# Shaping a minibinder against a TonB C-terminal domain-containing protein

The target, a TonB C-terminal domain-containing protein from a marine metagenome: MLNVRKFSIIKTSLFFLVFIPSLIKPQQRSFKDDKGIYLACEKMPEIKGGLKTIASMIKYPPKAKKEKVQGMVYVQFIVDEKGKVSSEKVIRSLGAGCDEEALRVVSGLKIKPGYDKGVPVKVKMTLPFRFKL

The starting minibinder, 73 residues long: ELTLQEFLFAQGMIRFAVKELSKIGSEKEALEYFKKKMKEKDEEERRLFFEFYREYPDFAGEEDKKIIDAYLQ

Here is the predicted structure of the unmutated complex.
Amino acid sequence: MLNVRKFSIIKTSLFFLVFIPSLIKPQQRSFKDDKGIYLACEKMPEIKGGLKTIASMIKYPPKAKKEKVQGMVYVQFIVDEKGKVSSEKVIRSLGAGCDEEALRVVSGLKIKPGYDKGVPVKVKMTLPFRFKL
Amino acid sequence: ELTLQEFLFAQGMIRFAVKELSKIGSEKEALEYFKKKMKEKDEEERRLFFEFYREYPDFAGEEDKKIIDAYLQ
């Protein structure tokens, strides 16, 4: 009797293994770097006011405006479990004061933390700042 | 057009892929790894990945761009 139940359970389990990958894809909902900081999670950090708020906060640097400098600045930073920003770094520079302006905007953002499995998590993210005249 | 959630999630996927690709010294091996990883994603995850890459290719390094562009051909 016990061996018959064990055999039936193995067959049923094997049958489920054949079909489960086609029904559910849970595996790629979060990604972490080598230090365990999330790169993506189930609910990403929320920036109050969204991308429109970021665009509205940019003040075109006078030097960049005069010299008609345009392009992208990328600022990487960490959002902690309380939504606090830290470790701000310019990873793509434009110069002419644009890097400093992008950093100023990041420091003023109001951000809700990211969540994974209902738990607030530390997230590393990068924002692009477009300077266009 | 990507929502902020889609944008940030796609960025995370690309950052992770770039980090994994950087560990592979052979372009042929890197391309095969990338093909495997893209096959593991569902259609929506692949769409987000490549919509993000198209708009923001500079999130990938030049060597990683070569792998991603080879996959797209």

The site combines a largely polar stretch of the target, from Lys25 to Asp34, with hydrophobic side chains including Phe31, Leu39, Met44 and Ile47. Binder helix 1 runs across these and reaches the target strand carrying Thr126. The binder's region around positions 42 to 45 meets the polar stretch, while a later loop faces target Tyr74 and Arg92. All structures and binding effects here are model predictions, and experiments might show otherwise.

Each round mutates the best design so far, called the reference, and is judged against it.

## Helix 1 and the approach to helix 3

With the mutation of binder methionine 13 to phenylalanine, predicted affinity for the target falls. Both side chains rest against target Phe31 from helix 1, so the contacts do not explain the difference. A flexible methionine may fit that ring more comfortably than a second rigid ring does. Met13 stays.

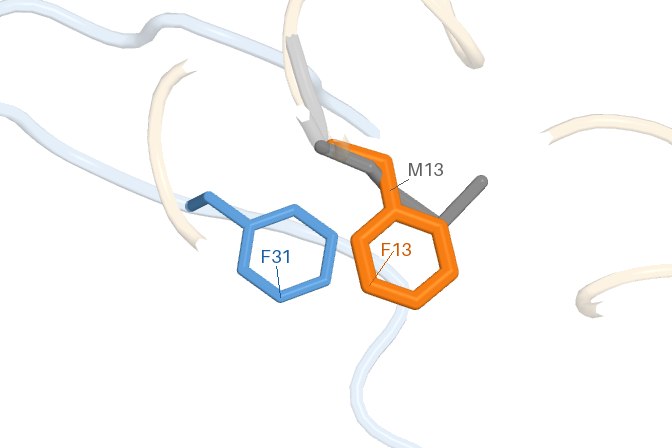
Methionine 13 to phenylalanine beside target Phe31, with the old side chain in gray, the new in orange and the target in blue. The close-ups each come from a single predicted structure, whose polar contacts are dashed; the text goes by what most predictions agree on, which may be fewer bonds.

Changing glutamate 45 to glutamine in binder helix 3 should make binding tighter. Glu45 forms a salt bridge with target Lys25, whereas Gln45 hydrogen-bonds to the backbone of target Gln28. Binder Phe9 also gains contact with target Cys41. An amide can both donate and accept hydrogen bonds, which may suit this spot better than a charge. This variant becomes the reference.

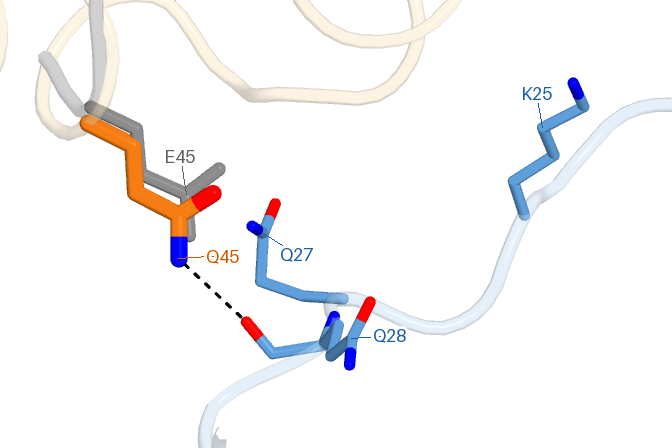
Glutamate 45 to glutamine, with target Lys25, Gln27 and Gln28.

The glutamine 5 to asparagine variant is set against the reference, and its computed binding is far inferior. Gln5, early in binder helix 1, lies against target Met44 and hydrogen-bonds to its backbone. Asn5 only grazes that residue. It carries the same amide on a chain one carbon shorter, so the likely problem is reach. Gln5 is retained.

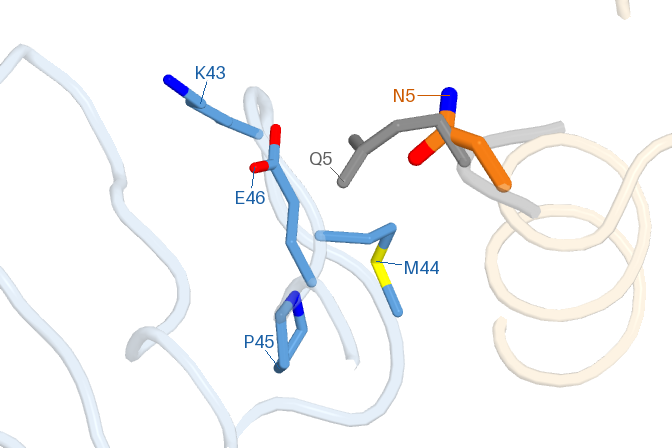
Glutamine 5 to asparagine, alongside target Lys43 through Glu46.

Mutating lysine 41 to leucine in a binder loop sends predicted binding down. Lys41 brushes target Gln27 and Phe31, and Leu41 keeps only the faint Phe31 contact. Elsewhere, binder Glu20 comes near the like-charged target Asp34. These small changes offer no firm explanation, and the mutation is dropped.

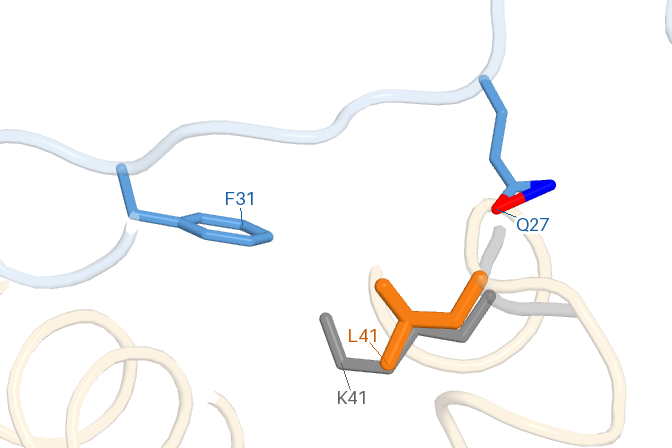
Lysine 41 to leucine, near target Gln27 and Phe31.

## The middle of helix 1

With binder glycine 12 changed to arginine, binding is expected to be greatly reduced. Gly12 sits lightly against target Leu39 and Ala40. Arg12 contacts target Gln28 and Ala40 and hydrogen-bonds to the Cys41 backbone, but the binder shifts. Although other contacts form, binder Gln5 loses its hold on target Met44, and binder Phe9 leaves target Phe31. Making room for arginine apparently costs more than it returns, so Gly12 stays.

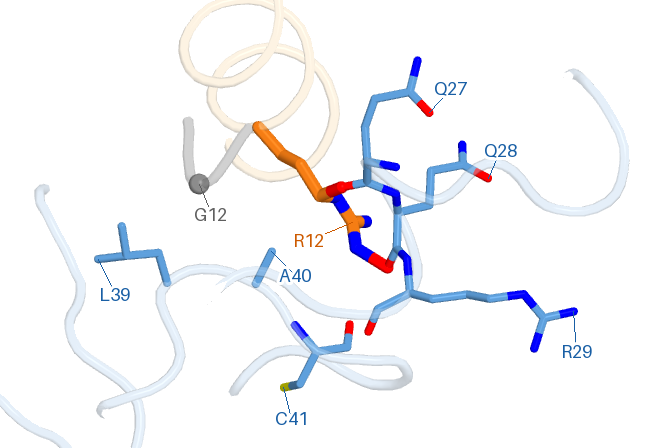
Glycine 12 to arginine, among target Gln28, Leu39, Ala40 and Cys41.

With arginine 15 mutated to tyrosine, the binder's modelled affinity falls sharply. Arg15 hydrogen-bonds to target Thr126, while Tyr15 instead leans on target Leu39. Hydrophobic contact seems a poor substitute for the polar link to that strand. The reference is unchanged.

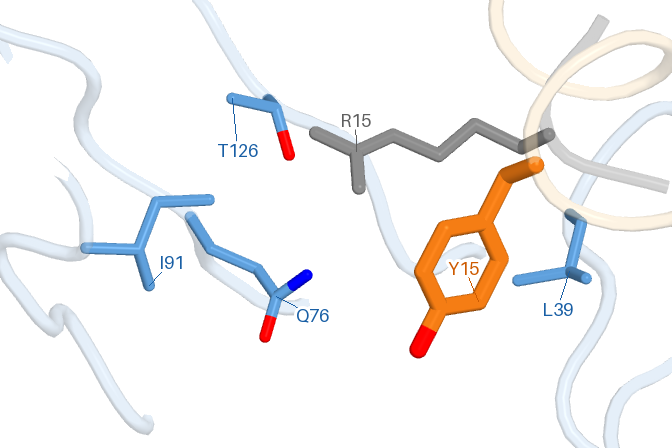
Arginine 15 to tyrosine, with target Leu39, Gln76 and Thr126.

Changing binder glycine 12 to phenylalanine should make binding much weaker. Glycine's light contact with target Leu39 and Ala40 gives way to a complex that cannot be placed reliably. A plausible reading is that the helix passes too close to the target to admit a ring. The mutation is discarded.

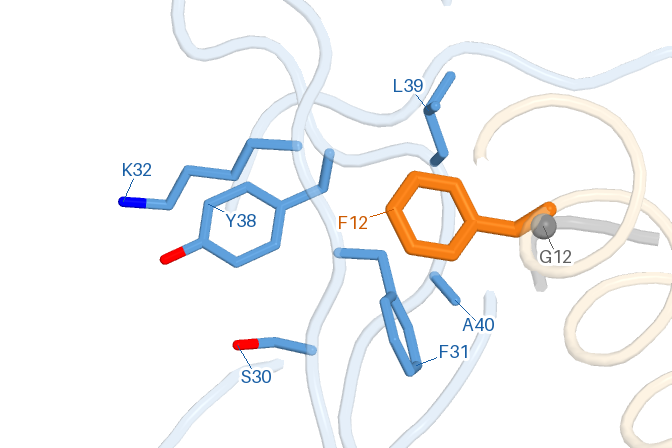
Glycine 12 to phenylalanine, overlaid on the earlier pose near target Phe31, Leu39 and Ala40.

## Polar contacts at Tyr74, Thr126 and Asp34 of the target

Set against the reference, the aspartate 58 to glutamate variant shows superior predicted binding. In its binder loop, Asp58 touches target Tyr74 and forms a salt bridge with target Arg92. Glu58 does both and adds a hydrogen bond to Tyr74, probably through its extra reach. Binder Glu20 again approaches target Asp34, so that proximity need not prevent a gain. Glu58 is carried forward.

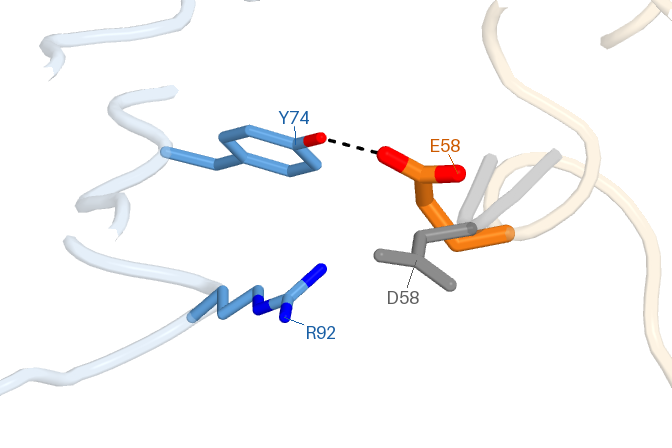
Aspartate 58 to glutamate, facing target Tyr74 and Arg92.

Two mutations together in binder helix 1, arginine 15 to lysine and lysine 19 to methionine, bring computed binding up. Lys15 preserves the hydrogen bond to target Thr126 and adds contact with Leu39. Met19 stays against target Asp33 but gives up the salt bridge to Asp34. Binder Asp42 also gains a backbone hydrogen bond with target Gln27. Neither mutation can be credited alone, and both enter the reference.

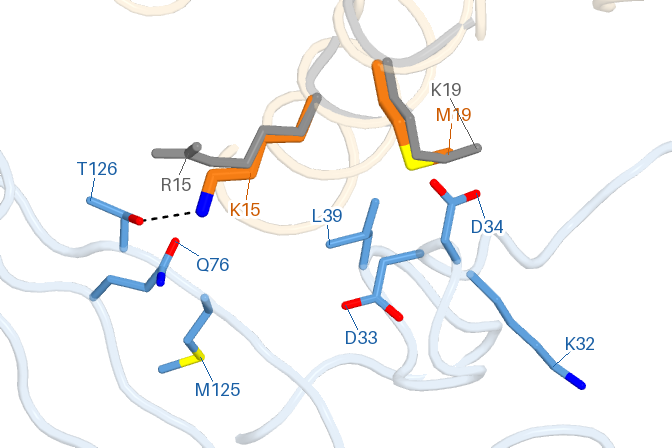
Arginine 15 to lysine and lysine 19 to methionine, with target Asp33, Asp34, Leu39 and Thr126.

## Around target Phe31 and Ala40

With binder glycine 12 mutated to glutamine, binding is predicted to be severely reduced. No dependable arrangement replaces the close approach to target Leu39 and Ala40. Charged, aromatic and neutral polar side chains have now all fared badly here, which points to size as the shared difficulty. Gly12 remains.

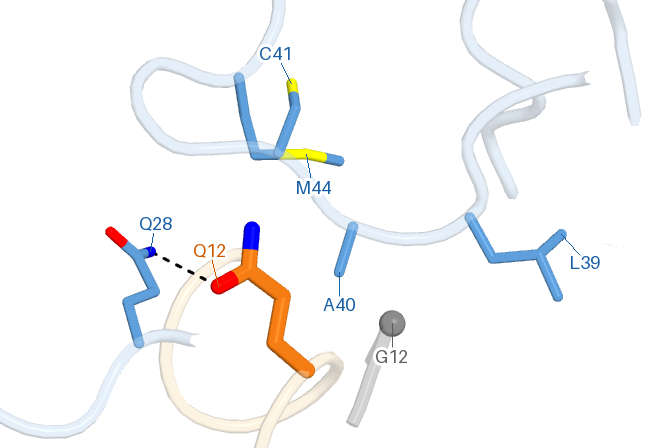
Glycine 12 to glutamine, near target Leu39, Ala40, Cys41 and Met44.

With lysine 41 changed to arginine, the binder's computed affinity stays about where it was. Arg41 settles against target Phe31, which Lys41 only skims, yet the fuller contact brings no clear benefit. Given the leucine result, positive charge may matter more than packing at this position. The reference keeps Lys41.

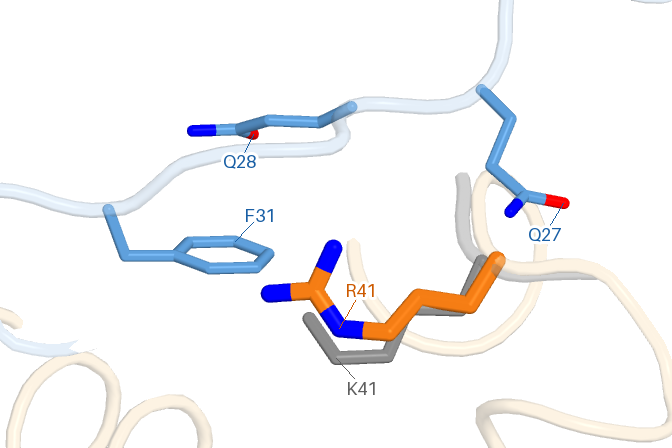
Lysine 41 to arginine, beside target Gln27, Gln28 and Phe31.

Mutating binder methionine 13 to glutamine should weaken binding greatly. Met13 lies against target Phe31, but the variant has no trustworthy bound structure. Glutamine is similar in length and far more polar. Together with the phenylalanine round, this suggests a need for both hydrophobicity and flexibility. Met13 is kept.

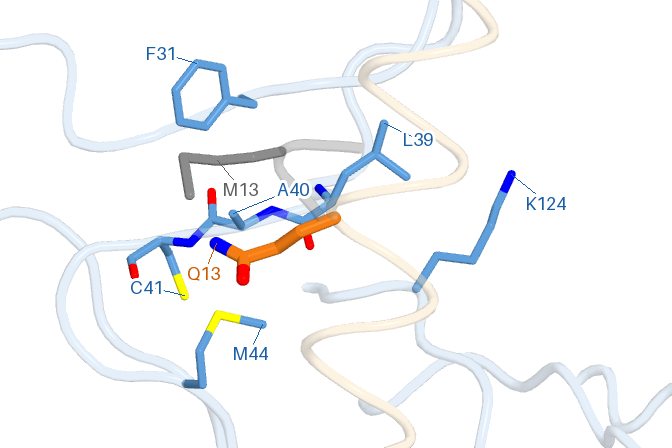
Methionine 13 to glutamine, superimposed on the earlier pose with target Phe31, Leu39 and Ala40.

## The polar stretch and the outlying contacts

A variant combining methionine 19 to lysine with glutamate 58 to aspartate is compared with the reference, and its modelled binding is inferior. Binder Lys19 trades packing at target Asp33 for a salt bridge with Asp34. Binder Asp58 gives up the packing and hydrogen bond at target Tyr74 for a bridge to Arg92, which Glu58 no longer makes in the current reference. The bridges apparently do not repay the losses, though the cost cannot be divided between the mutations. Neither reversal is adopted.

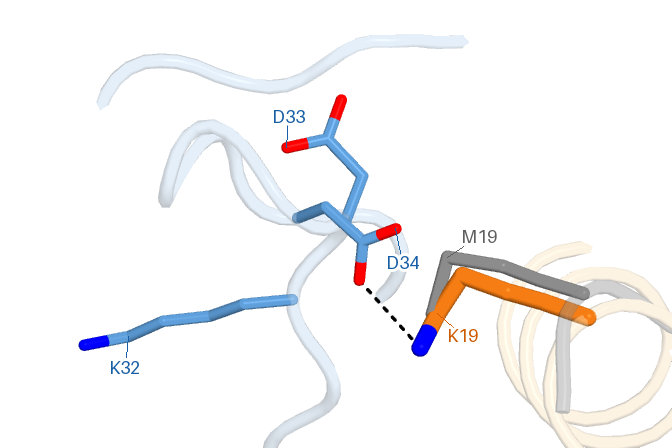
Methionine 19 to lysine, with target Lys32, Asp33 and Asp34.

Changing phenylalanine 9 to tyrosine in binder helix 1 moves predicted binding up. The ring keeps its contacts with target Arg29, Ala40, Cys41 and Met44, and Tyr9 adds a hydrogen bond to the Arg29 backbone, presumably through its hydroxyl. That appears to outweigh losing contact with target Phe31 and the bond between binder Asp42 and target Gln27. Tyr9 joins the reference.

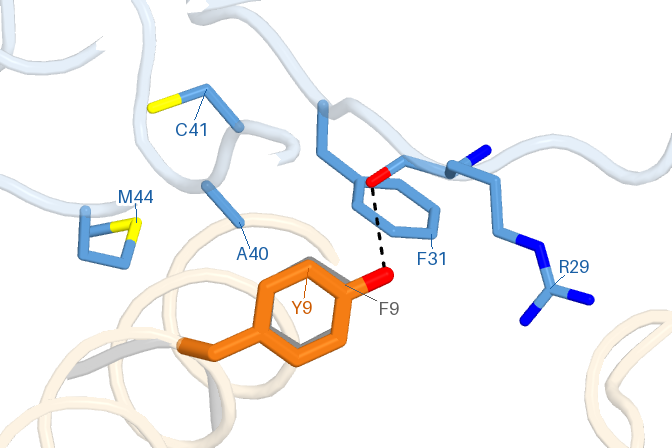
Phenylalanine 9 to tyrosine, among target Arg29, Phe31, Ala40, Cys41 and Met44.

With leucine 4 to alanine and aspartate 42 to tyrosine applied together, expected binding is greatly reduced. In the reference, binder Leu4 nestles against target Ile47 and Leu51, and binder Asp42 pairs with target Arg29 from its loop. The variant's placement is uncertain. Either the smaller hydrophobic side chain or the lost charge could be responsible, and both mutations are set aside.

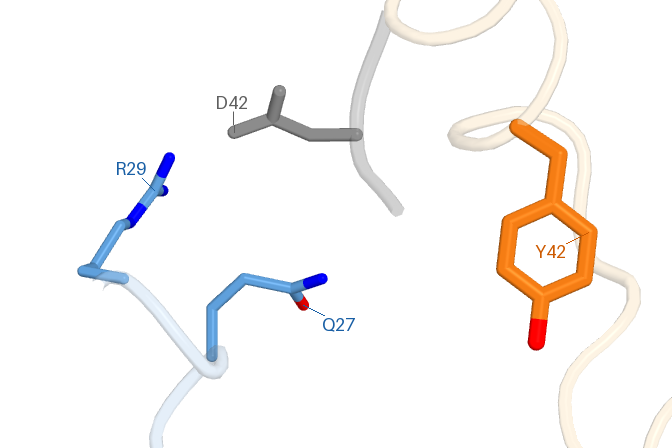
Aspartate 42 to tyrosine from the double mutant, laid onto the earlier pose near target Gln27 and Arg29.

With methionine 19 mutated to leucine, the binder's predicted affinity is essentially unchanged. Leu19 keeps the contact with target Asp33 and also touches Asp34, while binder Glu20 draws near that same negative charge. Either hydrophobic side chain seems adequate, and the reference retains Met19.

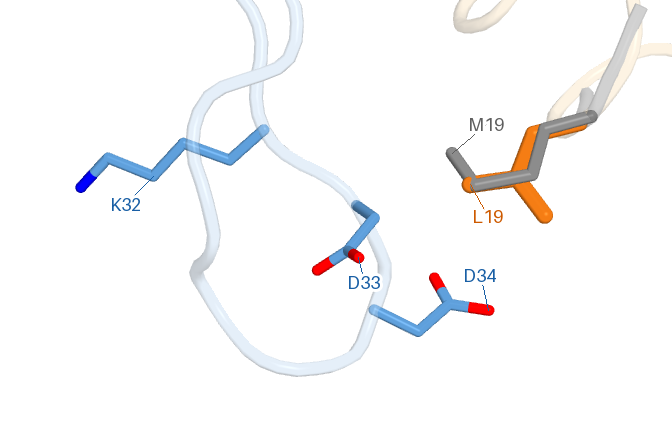
Methionine 19 to leucine, beside target Lys32, Asp33 and Asp34.

Changing binder aspartate 42 to tyrosine alone should make binding far weaker. A neutral ring cannot reproduce the salt bridge to target Arg29, and no reliable complex emerges. Lost charge, added bulk or a disturbed loop may be the cause. This mutation is enough to account for the earlier pair's large drop, leaving the effect of alanine at position 4 unknown. Asp42 stays.

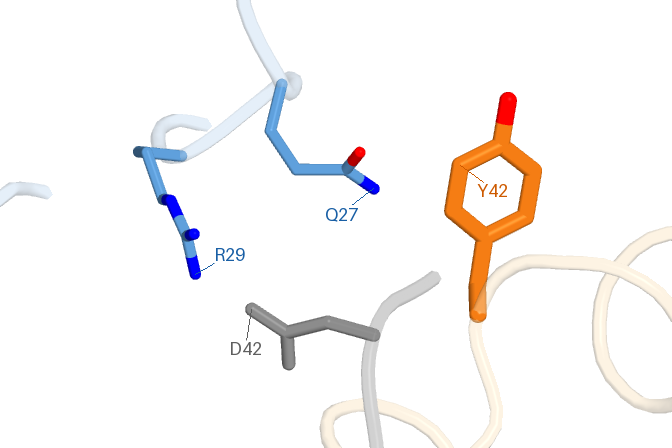
Aspartate 42 to tyrosine alone, overlaid on the earlier pose with target Gln27 and Arg29.

## The whole interface

The best design overall: ELTLQEFLYAQGMIKFAVMELSKIGSEKEALEYFKKKMKEKDEEQRRLFFEFYREYPEFAGEEDKKIIDAYLQ

It carries phenylalanine 9 to tyrosine, arginine 15 to lysine, lysine 19 to methionine, glutamate 45 to glutamine and aspartate 58 to glutamate. Its predicted binding is far better than that of the starting design, and its interface is modelled with confidence.

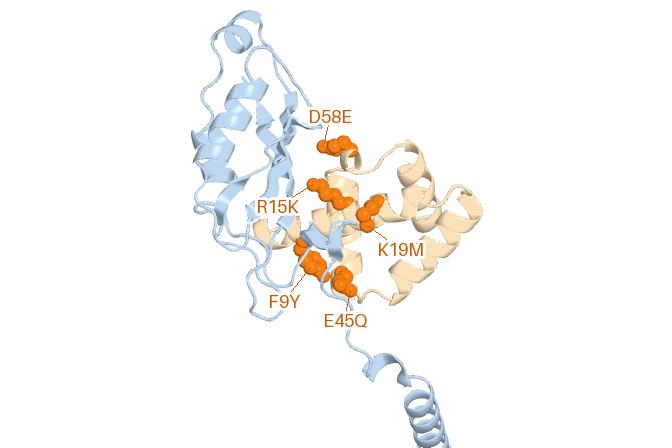
The final complex, with the target in pale blue, the binder in pale orange and the side chains that differ from the start as orange spheres.

The predictions favor a binder whose first helix lies close to the target, with glycine at position 12 and a flexible, hydrophobic methionine at 13 against target Phe31. They also favor side chains that hydrogen-bond to the target backbone: binder Gln5 to Met44, Tyr9 to Arg29 and Gln45 to Gln28. Binder position 42 is best left as aspartate opposite target Arg29, and 58 prefers glutamate, long enough to bond with target Tyr74. Binder Lys15 maintains the link to target Thr126, accompanied by methionine or leucine at 19. Binder Leu4, Phe7, Leu8, Phe16 and Phe59 supply further packing, although none is tested alone.

The same predictions argue against bulk at binder position 12, a shorter amide at 5, phenylalanine or glutamine at 13, leucine at 41, and tyrosine at 15 or 42. On this surface, an extra contact or salt bridge appears to count for less than a well-seated helix with well-placed hydrogen bonds.